# Reading a minibinder interface on a TfoX/Sxy family protein

The binder covers a surface of β-strands and loops on a TfoX/Sxy family protein from Alphaproteobacteria, where aromatic side chains lie among polar and positively charged ones. It is a 63-residue minibinder with two helices joined by a loop.

Target sequence: MSLQLARAQAEEIAERIAGLGPVAVTRFFSGAGLVLEGVQFAFVIAGSLYLKVDDETRPQFEAAGAAPFSYSGPKKQVVVTSYYETPASVLEEDDTLTAWAADAFGAARRTQAKKPKRARKPKAAKSS

Starting binder: SKEEKLRKLIRQLREVIRQAREDMETLREYERGAGLDLEAIKQIRKVFSEDFKEILKELRELQ

The predicted pose of the binder on its target:
Amino acid sequence: MSLQLARAQAEEIAERIAGLGPVAVTRFFSGAGLVLEGVQFAFVIAGSLYLKVDDETRPQFEAAGAAPFSYSGPKKQVVVTSYYETPASVLEEDDTLTAWAADAFGAARRTQAKKPKRARKPKAAKSS
Amino acid sequence: SKEEKLRKLIRQLREVIRQAREDMETLREYERGAGLDLEAIKQIRKVFSEDFKEILKELRELQ
Repeated sequence: MSLQLARAQAEEIAERIAGLGPVAVTRFFSGAGLVLEGVQFAFVIAGSLYLKVDDETRPQFEAAGAAPFSYSGPKKQVVVTSYYETPASVLEEDDTLTAWAADAFGAARRTQAKKPKRARKPKAAKSS
Repeated sequence: SKEEKLRKLIRQLREVIRQAREDMETLREYERGAGLDLEAIKQIRKVFSEDFKEILKELRELQ
């Protein structure tokens, strides 16, 4: 999958879910990341959209038979259980996709909130 | 054969290098404040160093 294709796919997704707000598209490994309010909640790699999950949202992905993201090199692989492939049925409808993307953004925000050691200043603070 | 194994390991090393460049570009975007998920980046990038170490080990074993 070329980087250009992944970026175009992510931009199309961002347009379909524009009801969430202004989703930014940026480079993420061999694909493109989707960022809202300075928080990444999704990415597109190899033609698939992966959505951020946490313990609250993961069960709905597993119930739909979706798998977590797996990244492979020539020798080793890693399973990244904080991101799951978007079910095909979800991708079919913009309203459904937007609802699942909102849940992904919520999961990303909750995950960021679990790091209270870094004082969050009212301005210029970025998630980390 | 030894030569076939060497050629395969060289191809795998080139792929690891290509993947590491994608990681570097991703880290640059993170440093620019793009809002990328650092925990996911850290998990993915571990594959590159582990693959590199394994390929080097196998190259040494061909000696």

All structures here are computed, as is every verdict on whether binding strengthens, weakens or holds steady; nothing is measured. Each round mutates the running best, which at first is the starting binder.

## Round 1

What follows from Q43A and E50A, both in helix 2?

Prediction: Binding is expected to stay about the same, so the starting binder remains the running best. Binder Ala43 only grazes target Val80, against which glutamine rests, while Ala50 still meets target Lys76. Neither long polar side chain appears essential.

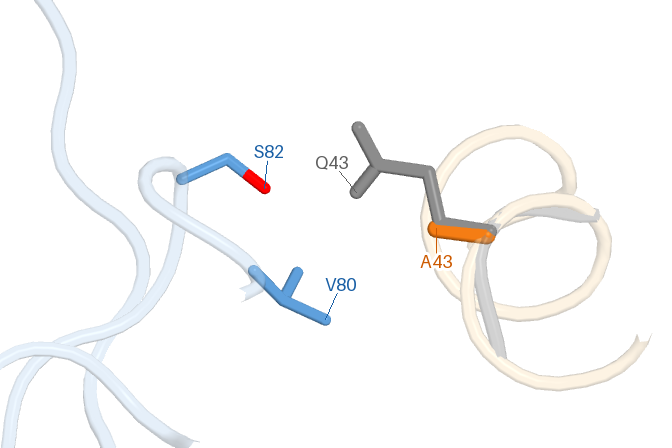
Q43A beside target Val80 and Ser82, with the old side chain gray, the new one orange and target residues blue. These views use one predicted model apiece and draw its polar contacts as dashes; the discussion ignores those that don't recur across predictions.

## Round 2

How does the binder fare with Q12Y, E22D, E54D and E58D?

Prediction: The calculation disfavors this set, and it is dropped. Binder Tyr12 lacks glutamine's hydrogen bond to target Lys75, and binder Gln19 and Asp51 each lose a bond to the target backbone. Binder Asp22 gains a salt bridge to target Arg27, but this may not offset the weakened hydrogen bonding.

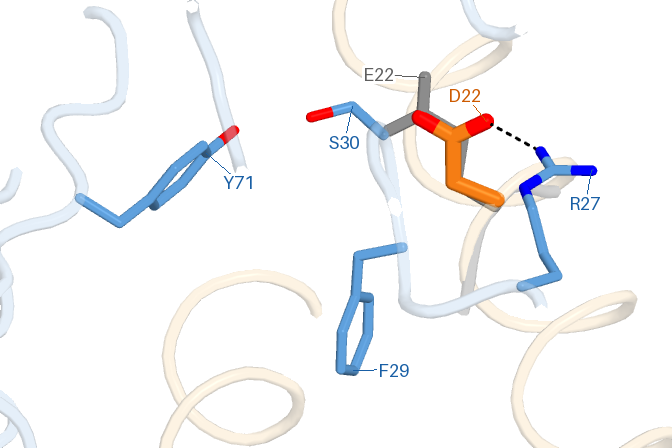
E22D with target Arg27, Phe29, Ser30 and Tyr71.

## Round 3

What happens with G33F in the loop and I44M in helix 2?

Prediction: The pair is predicted to impair binding severely and is discarded. No reliable complex emerges, so explanations are tentative. Binder Ile44 normally sits among target Phe28, Phe29, Phe69 and Tyr71, where the longer methionine may fit poorly. Binder Gly33 makes no lasting contact, but its flexibility may let the loop turn.

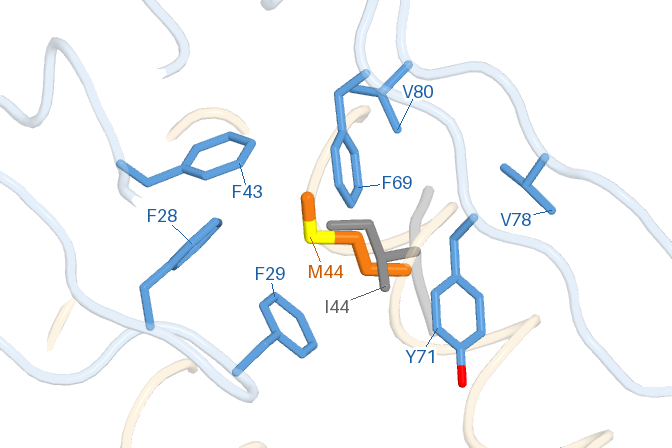
I44M among target Phe28, Phe29, Phe43, Phe69, Tyr71, Val78 and Val80.

## Round 4

What is the effect of T26V, E29T, G33Q and E50D?

Prediction: Together they are expected to hurt greatly, and the running best stands. The binder's placement becomes uncertain. In the starting design, binder Thr26 hydrogen-bonds to the backbone of target Phe29, and binder Glu29 to target Thr26. Valine lacks the hydroxyl for the first bond and threonine may be too short for the second, though the loop glycine's loss could also matter.

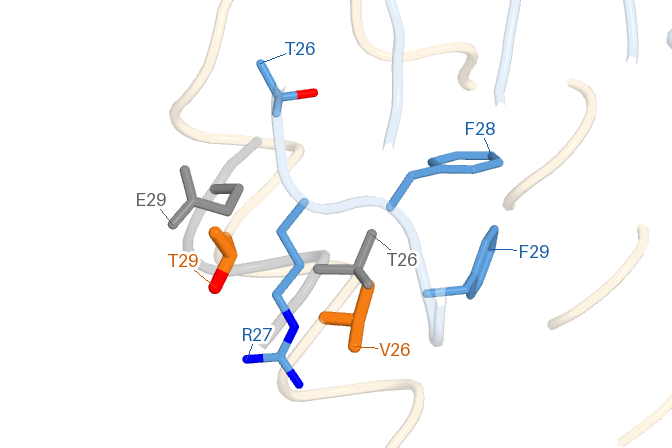
T26V and E29T facing target Thr26, Arg27, Phe28 and Phe29.

## Round 5

How does helix 2 respond to Q43V, F48T, E54Q and E58Y?

Prediction: The calculation strongly disfavors the variant, which is set aside. It has no trustworthy binding position. The mutations remove binder Phe48 from beside target Phe29 and Tyr71, and strip the negative charges of binder Glu54 and Glu58 from near target Lys75. Losing either hydrophobic bulk or charge attraction could contribute.

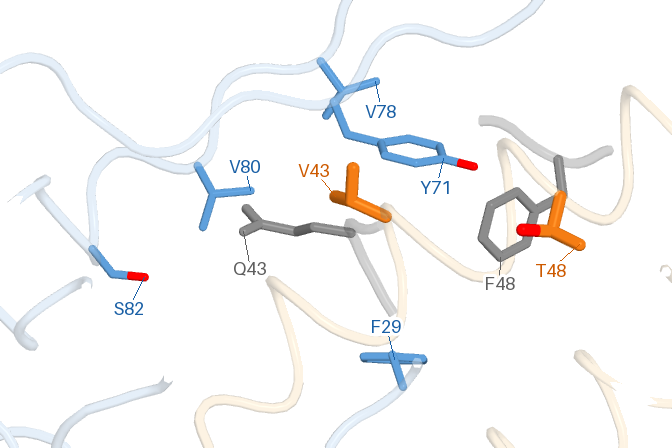
Q43V and F48T with target Phe29, Tyr71, Val78, Val80 and Ser82.

## Round 6

What comes of D23Y in helix 1 and A34K in the loop?

Prediction: The pair is predicted to improve binding and becomes the running best. Both positions keep their partners: binder Tyr23 lies against target Phe29, and binder Lys34 against target Thr26. An aromatic ring plausibly suits phenylalanine better than a charged carboxylate does, but neither mutation is tested alone.

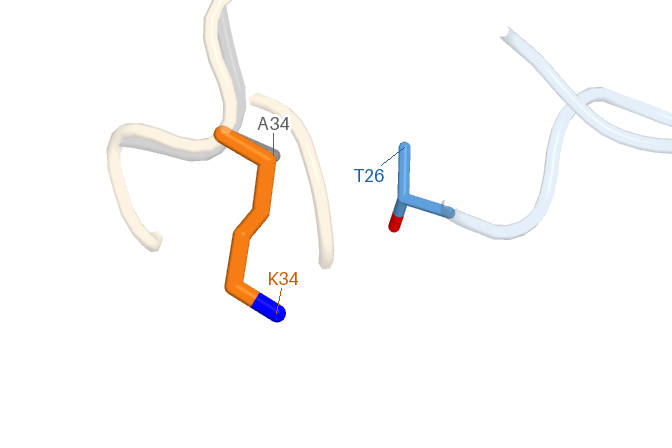
A34K next to target Thr26.

## Round 7

Where do G35T in the loop and A40S in helix 2 lead?

Prediction: They are expected to hurt, so the round 6 design stays. Binder Thr35 bonds to the backbone of target Gly38, replacing glycine's backbone pairing with target Gln40, and binder Ser40 bonds to target Ser82. Meanwhile binder Leu36 leaves target Thr26 and Phe28, and binder Glu29 loses its hydrogen bond. The new bonds seem to come at the cost of a displaced loop.

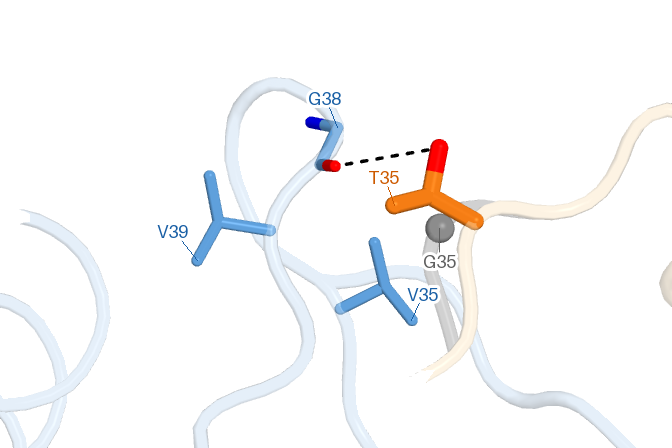
G35T near target Val35, Gly38 and Val39.

## Round 8

What do Q19H, E29Y, L36F and D37G do to binding?

Prediction: They are predicted to impair it sharply and are not kept. Binder Asp37 normally hydrogen-bonds to target Gln40 and Tyr83 and forms a salt bridge with target Lys52; glycine retains none of these links. Binder Phe36 shifts toward target Gln40, Tyr29 gives up the bond to target Thr26, and His19 loses the one to target Ser72. Much of the polar anchoring is gone, which probably explains the decline.

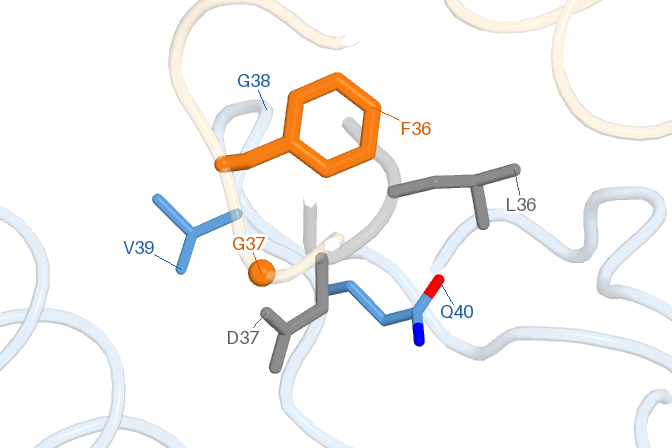
L36F and D37G with target Gly38, Val39 and Gln40, the old binder overlaid on the new pose.

## Round 9

How are L9V, E22D, E25Q and D51S judged?

Prediction: Computed binding is essentially unchanged, and the running best is retained. Binder Ser51 preserves aspartate's hydrogen bonds to the backbone of target Lys75 and Lys76, suggesting that a small polar group suffices. Binder Gln25 loses a salt bridge to target Arg27 while Asp22 gains one, a possible compensation. Binder Leu9 has little contact to lose.

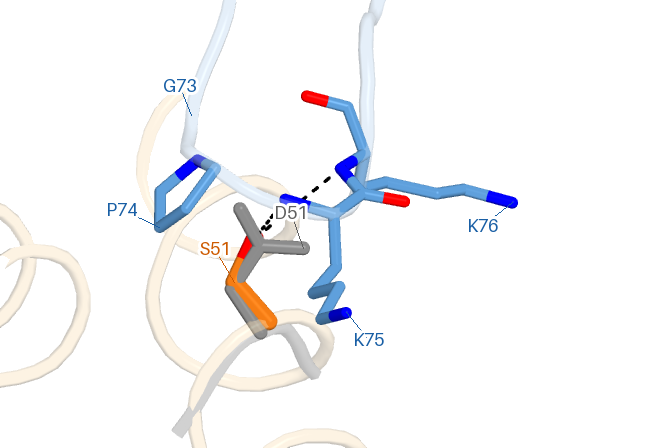
D51S beside target Gly73, Pro74, Lys75 and Lys76.

## Round 10

What results from E29Q and D37S?

Prediction: The calculation heavily disfavors the pair, and it goes no further. The model cannot place this binder with confidence. Both new residues are polar but uncharged, and serine cannot reproduce binder Asp37's salt bridge to target Lys52. As in round 8, both positions change together, so their effects cannot be separated.

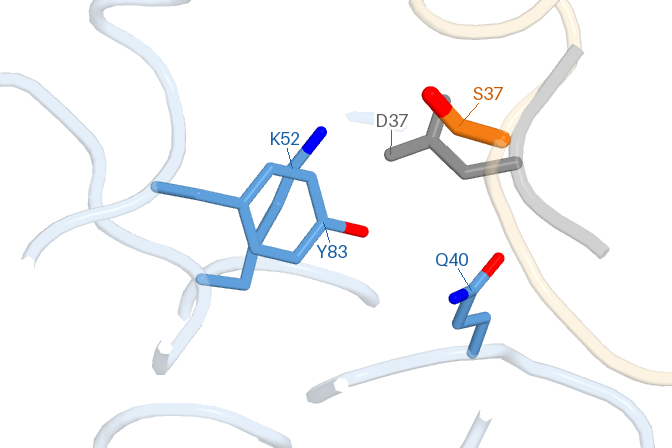
D37S with target Gln40, Lys52 and Tyr83, the variant overlaid on the earlier design's pose.

## Round 11

What is the outcome of E22Y, Y23Q, E29D and V47Y?

Prediction: A large loss of binding is expected, leaving the running best in place. Binder Tyr47 lacks valine's contacts with target Tyr71 and Gln77, and binder Gln19 and Ile44 also stop nestling against target Tyr71, perhaps because the larger ring disturbs the fit. Binder Gln23 offers target Phe29 no aromatic partner, and binder Asp29 trades the bond to target Thr26 for a salt bridge with target Arg27.

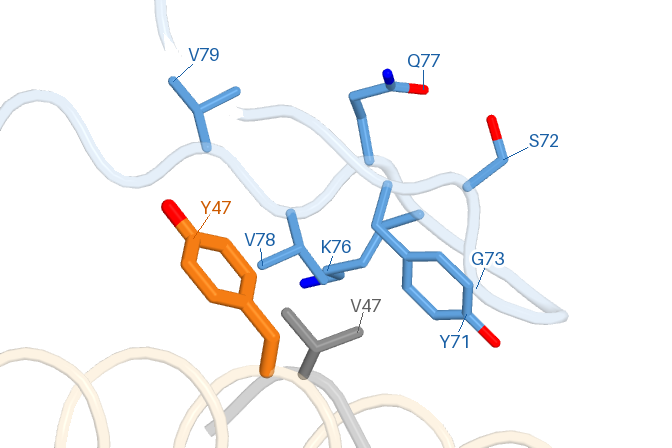
V47Y with target Tyr71, Ser72, Gly73, Lys76, Gln77, Val78 and Val79.

## Round 12

How does the design respond to T26I and D51E, one in each helix?

Prediction: These mutations are predicted to impair binding substantially and are left behind. Binder Glu51 keeps the bonds to the backbone of target Lys75 and Lys76. Binder Ile26 still touches target Phe28 and Phe29 but cannot make threonine's hydrogen bond, and binder Glu29 loses its own. Together with round 4, this hints that the hydroxyl matters, although new salt bridges elsewhere make the size of the loss hard to explain.

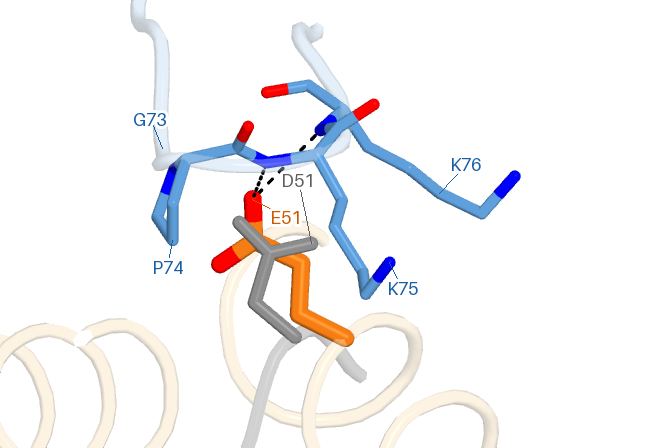
D51E alongside target Gly73, Pro74, Lys75 and Lys76.

## Round 13

What do E22A, K34R, I55Y and E58D bring?

Prediction: They are expected to hurt badly, so none is adopted. Binder Ala22 no longer reaches target Ser30, and Arg34 only brushes target Thr26. Binder Tyr55, Asp58 and the unchanged Gln12 all lose touch with target Lys75, suggesting that this end of the interface opens. Asp58 keeps its salt bridge in round 2, so shortening alone seems an incomplete explanation.

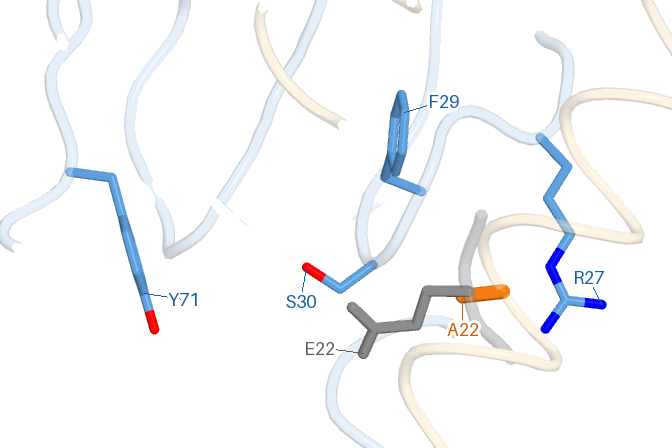
E22A with target Arg27, Phe29, Ser30 and Tyr71.

## Round 14

What happens to binding with A40V, I44V, F48I and E50D in helix 2?

Prediction: The calculation favors this set, which becomes the running best. Binder Val40 settles against target Phe28 and Tyr83, which alanine only skims. Binder Val44 gives up target Phe69 but keeps Phe29 and Tyr71, Ile48 lightly touches target Tyr71, and Asp50 stays by target Lys76. Redistributing hydrophobic bulk may seat the helix better, though no single mutation can take the credit.

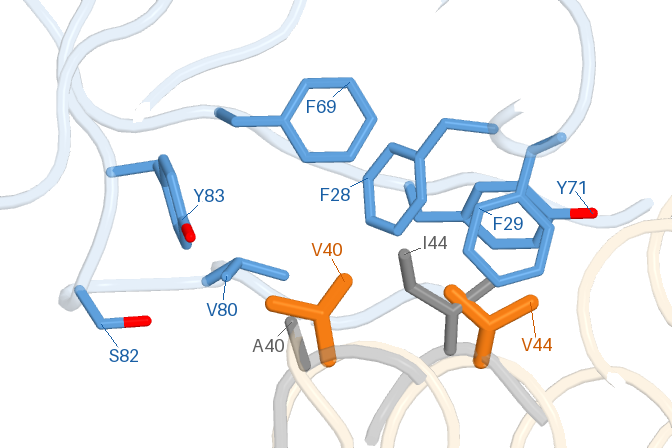
I44V and A40V with target Phe28, Phe29, Phe69, Tyr71, Val80, Ser82 and Tyr83.

## Round 15

How do Q12E and Y30S in helix 1 fare?

Prediction: The calculation is largely indifferent, and the round 14 design stays. Binder Glu12 replaces a hydrogen bond to target Lys75 with a salt bridge, but binder Lys8 now sits near that same positive charge, possibly cancelling the gain. Binder position 30 has no persistent target contact in either form.

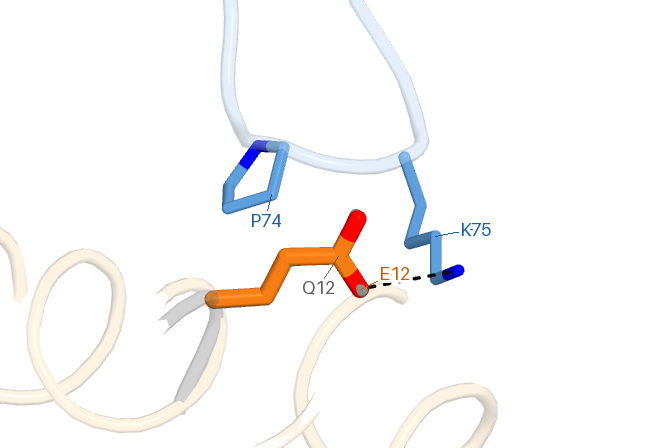
Q12E beside target Pro74 and Lys75.

## Round 16

What follows from E29M, D37T, Q43H and E54P?

Prediction: The set is predicted to impair binding drastically and is not carried forward. No dependable arrangement of the complex is found. The binder again loses the carboxylates that engage target Thr26 and Lys52, and Pro54 may distort helix 2 near target Lys75. Any effect of binder His43, near target Val78, is obscured.

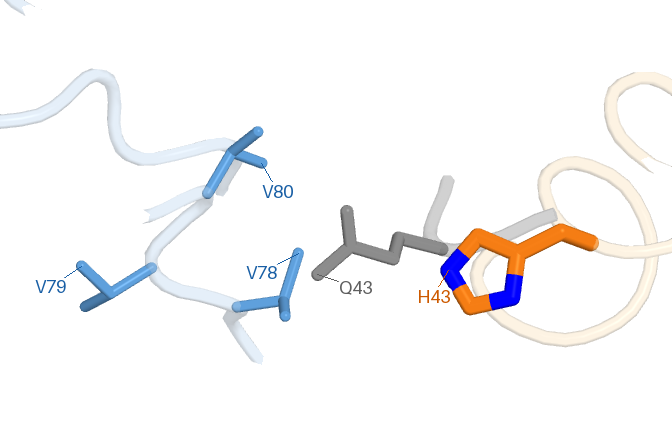
Q43H with target Val78, Val79 and Val80, the variant overlaid on the earlier design's pose.

## The resulting design

The best design overall comes from round 14 and carries D23Y, A34K, A40V, I44V, F48I and E50D. Its interface is modelled with confidence, and it is predicted to bind far better than the starting binder.

Final binder: SKEEKLRKLIRQLREVIRQAREYMETLREYERGKGLDLEVIKQVRKVISDDFKEILKELRELQ

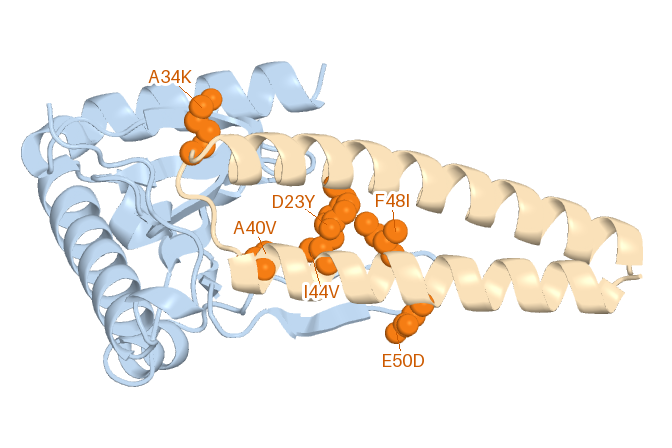
The final complex, with the target pale blue, the binder pale orange and side chains that differ from the start as orange spheres.

## What this target wants from a binder

The predictions favor hydrophobic cover for target Phe28, Phe29, Tyr71 and Tyr83. The binder supplies it with Tyr23, Leu36 and compact branched side chains at 40, 44 and 47. Variants with methionine at 44 or tyrosine at 47 are disfavored.

Around that patch, they favor precise polar anchors: binder Thr26 to the backbone of target Phe29, Glu29 to target Thr26, Gln19 to target Tyr71 and Ser72, and Asp37 to target Gln40, Lys52 and Tyr83. Every variant that replaces one of these anchors, or binder Gly33 or Gly35, is predicted to bind worse, though always alongside other mutations.

Near target Lys75 and Lys76, the predictions favor a small hydrogen-bonding residue at binder position 51, glutamine or glutamate at 12, and glutamates at 54 and 58. Binder positions 30, 43 and 50 appear more forgiving. Above all, the calculations argue against trading established hydrogen bonds and snug packing for extra salt bridges.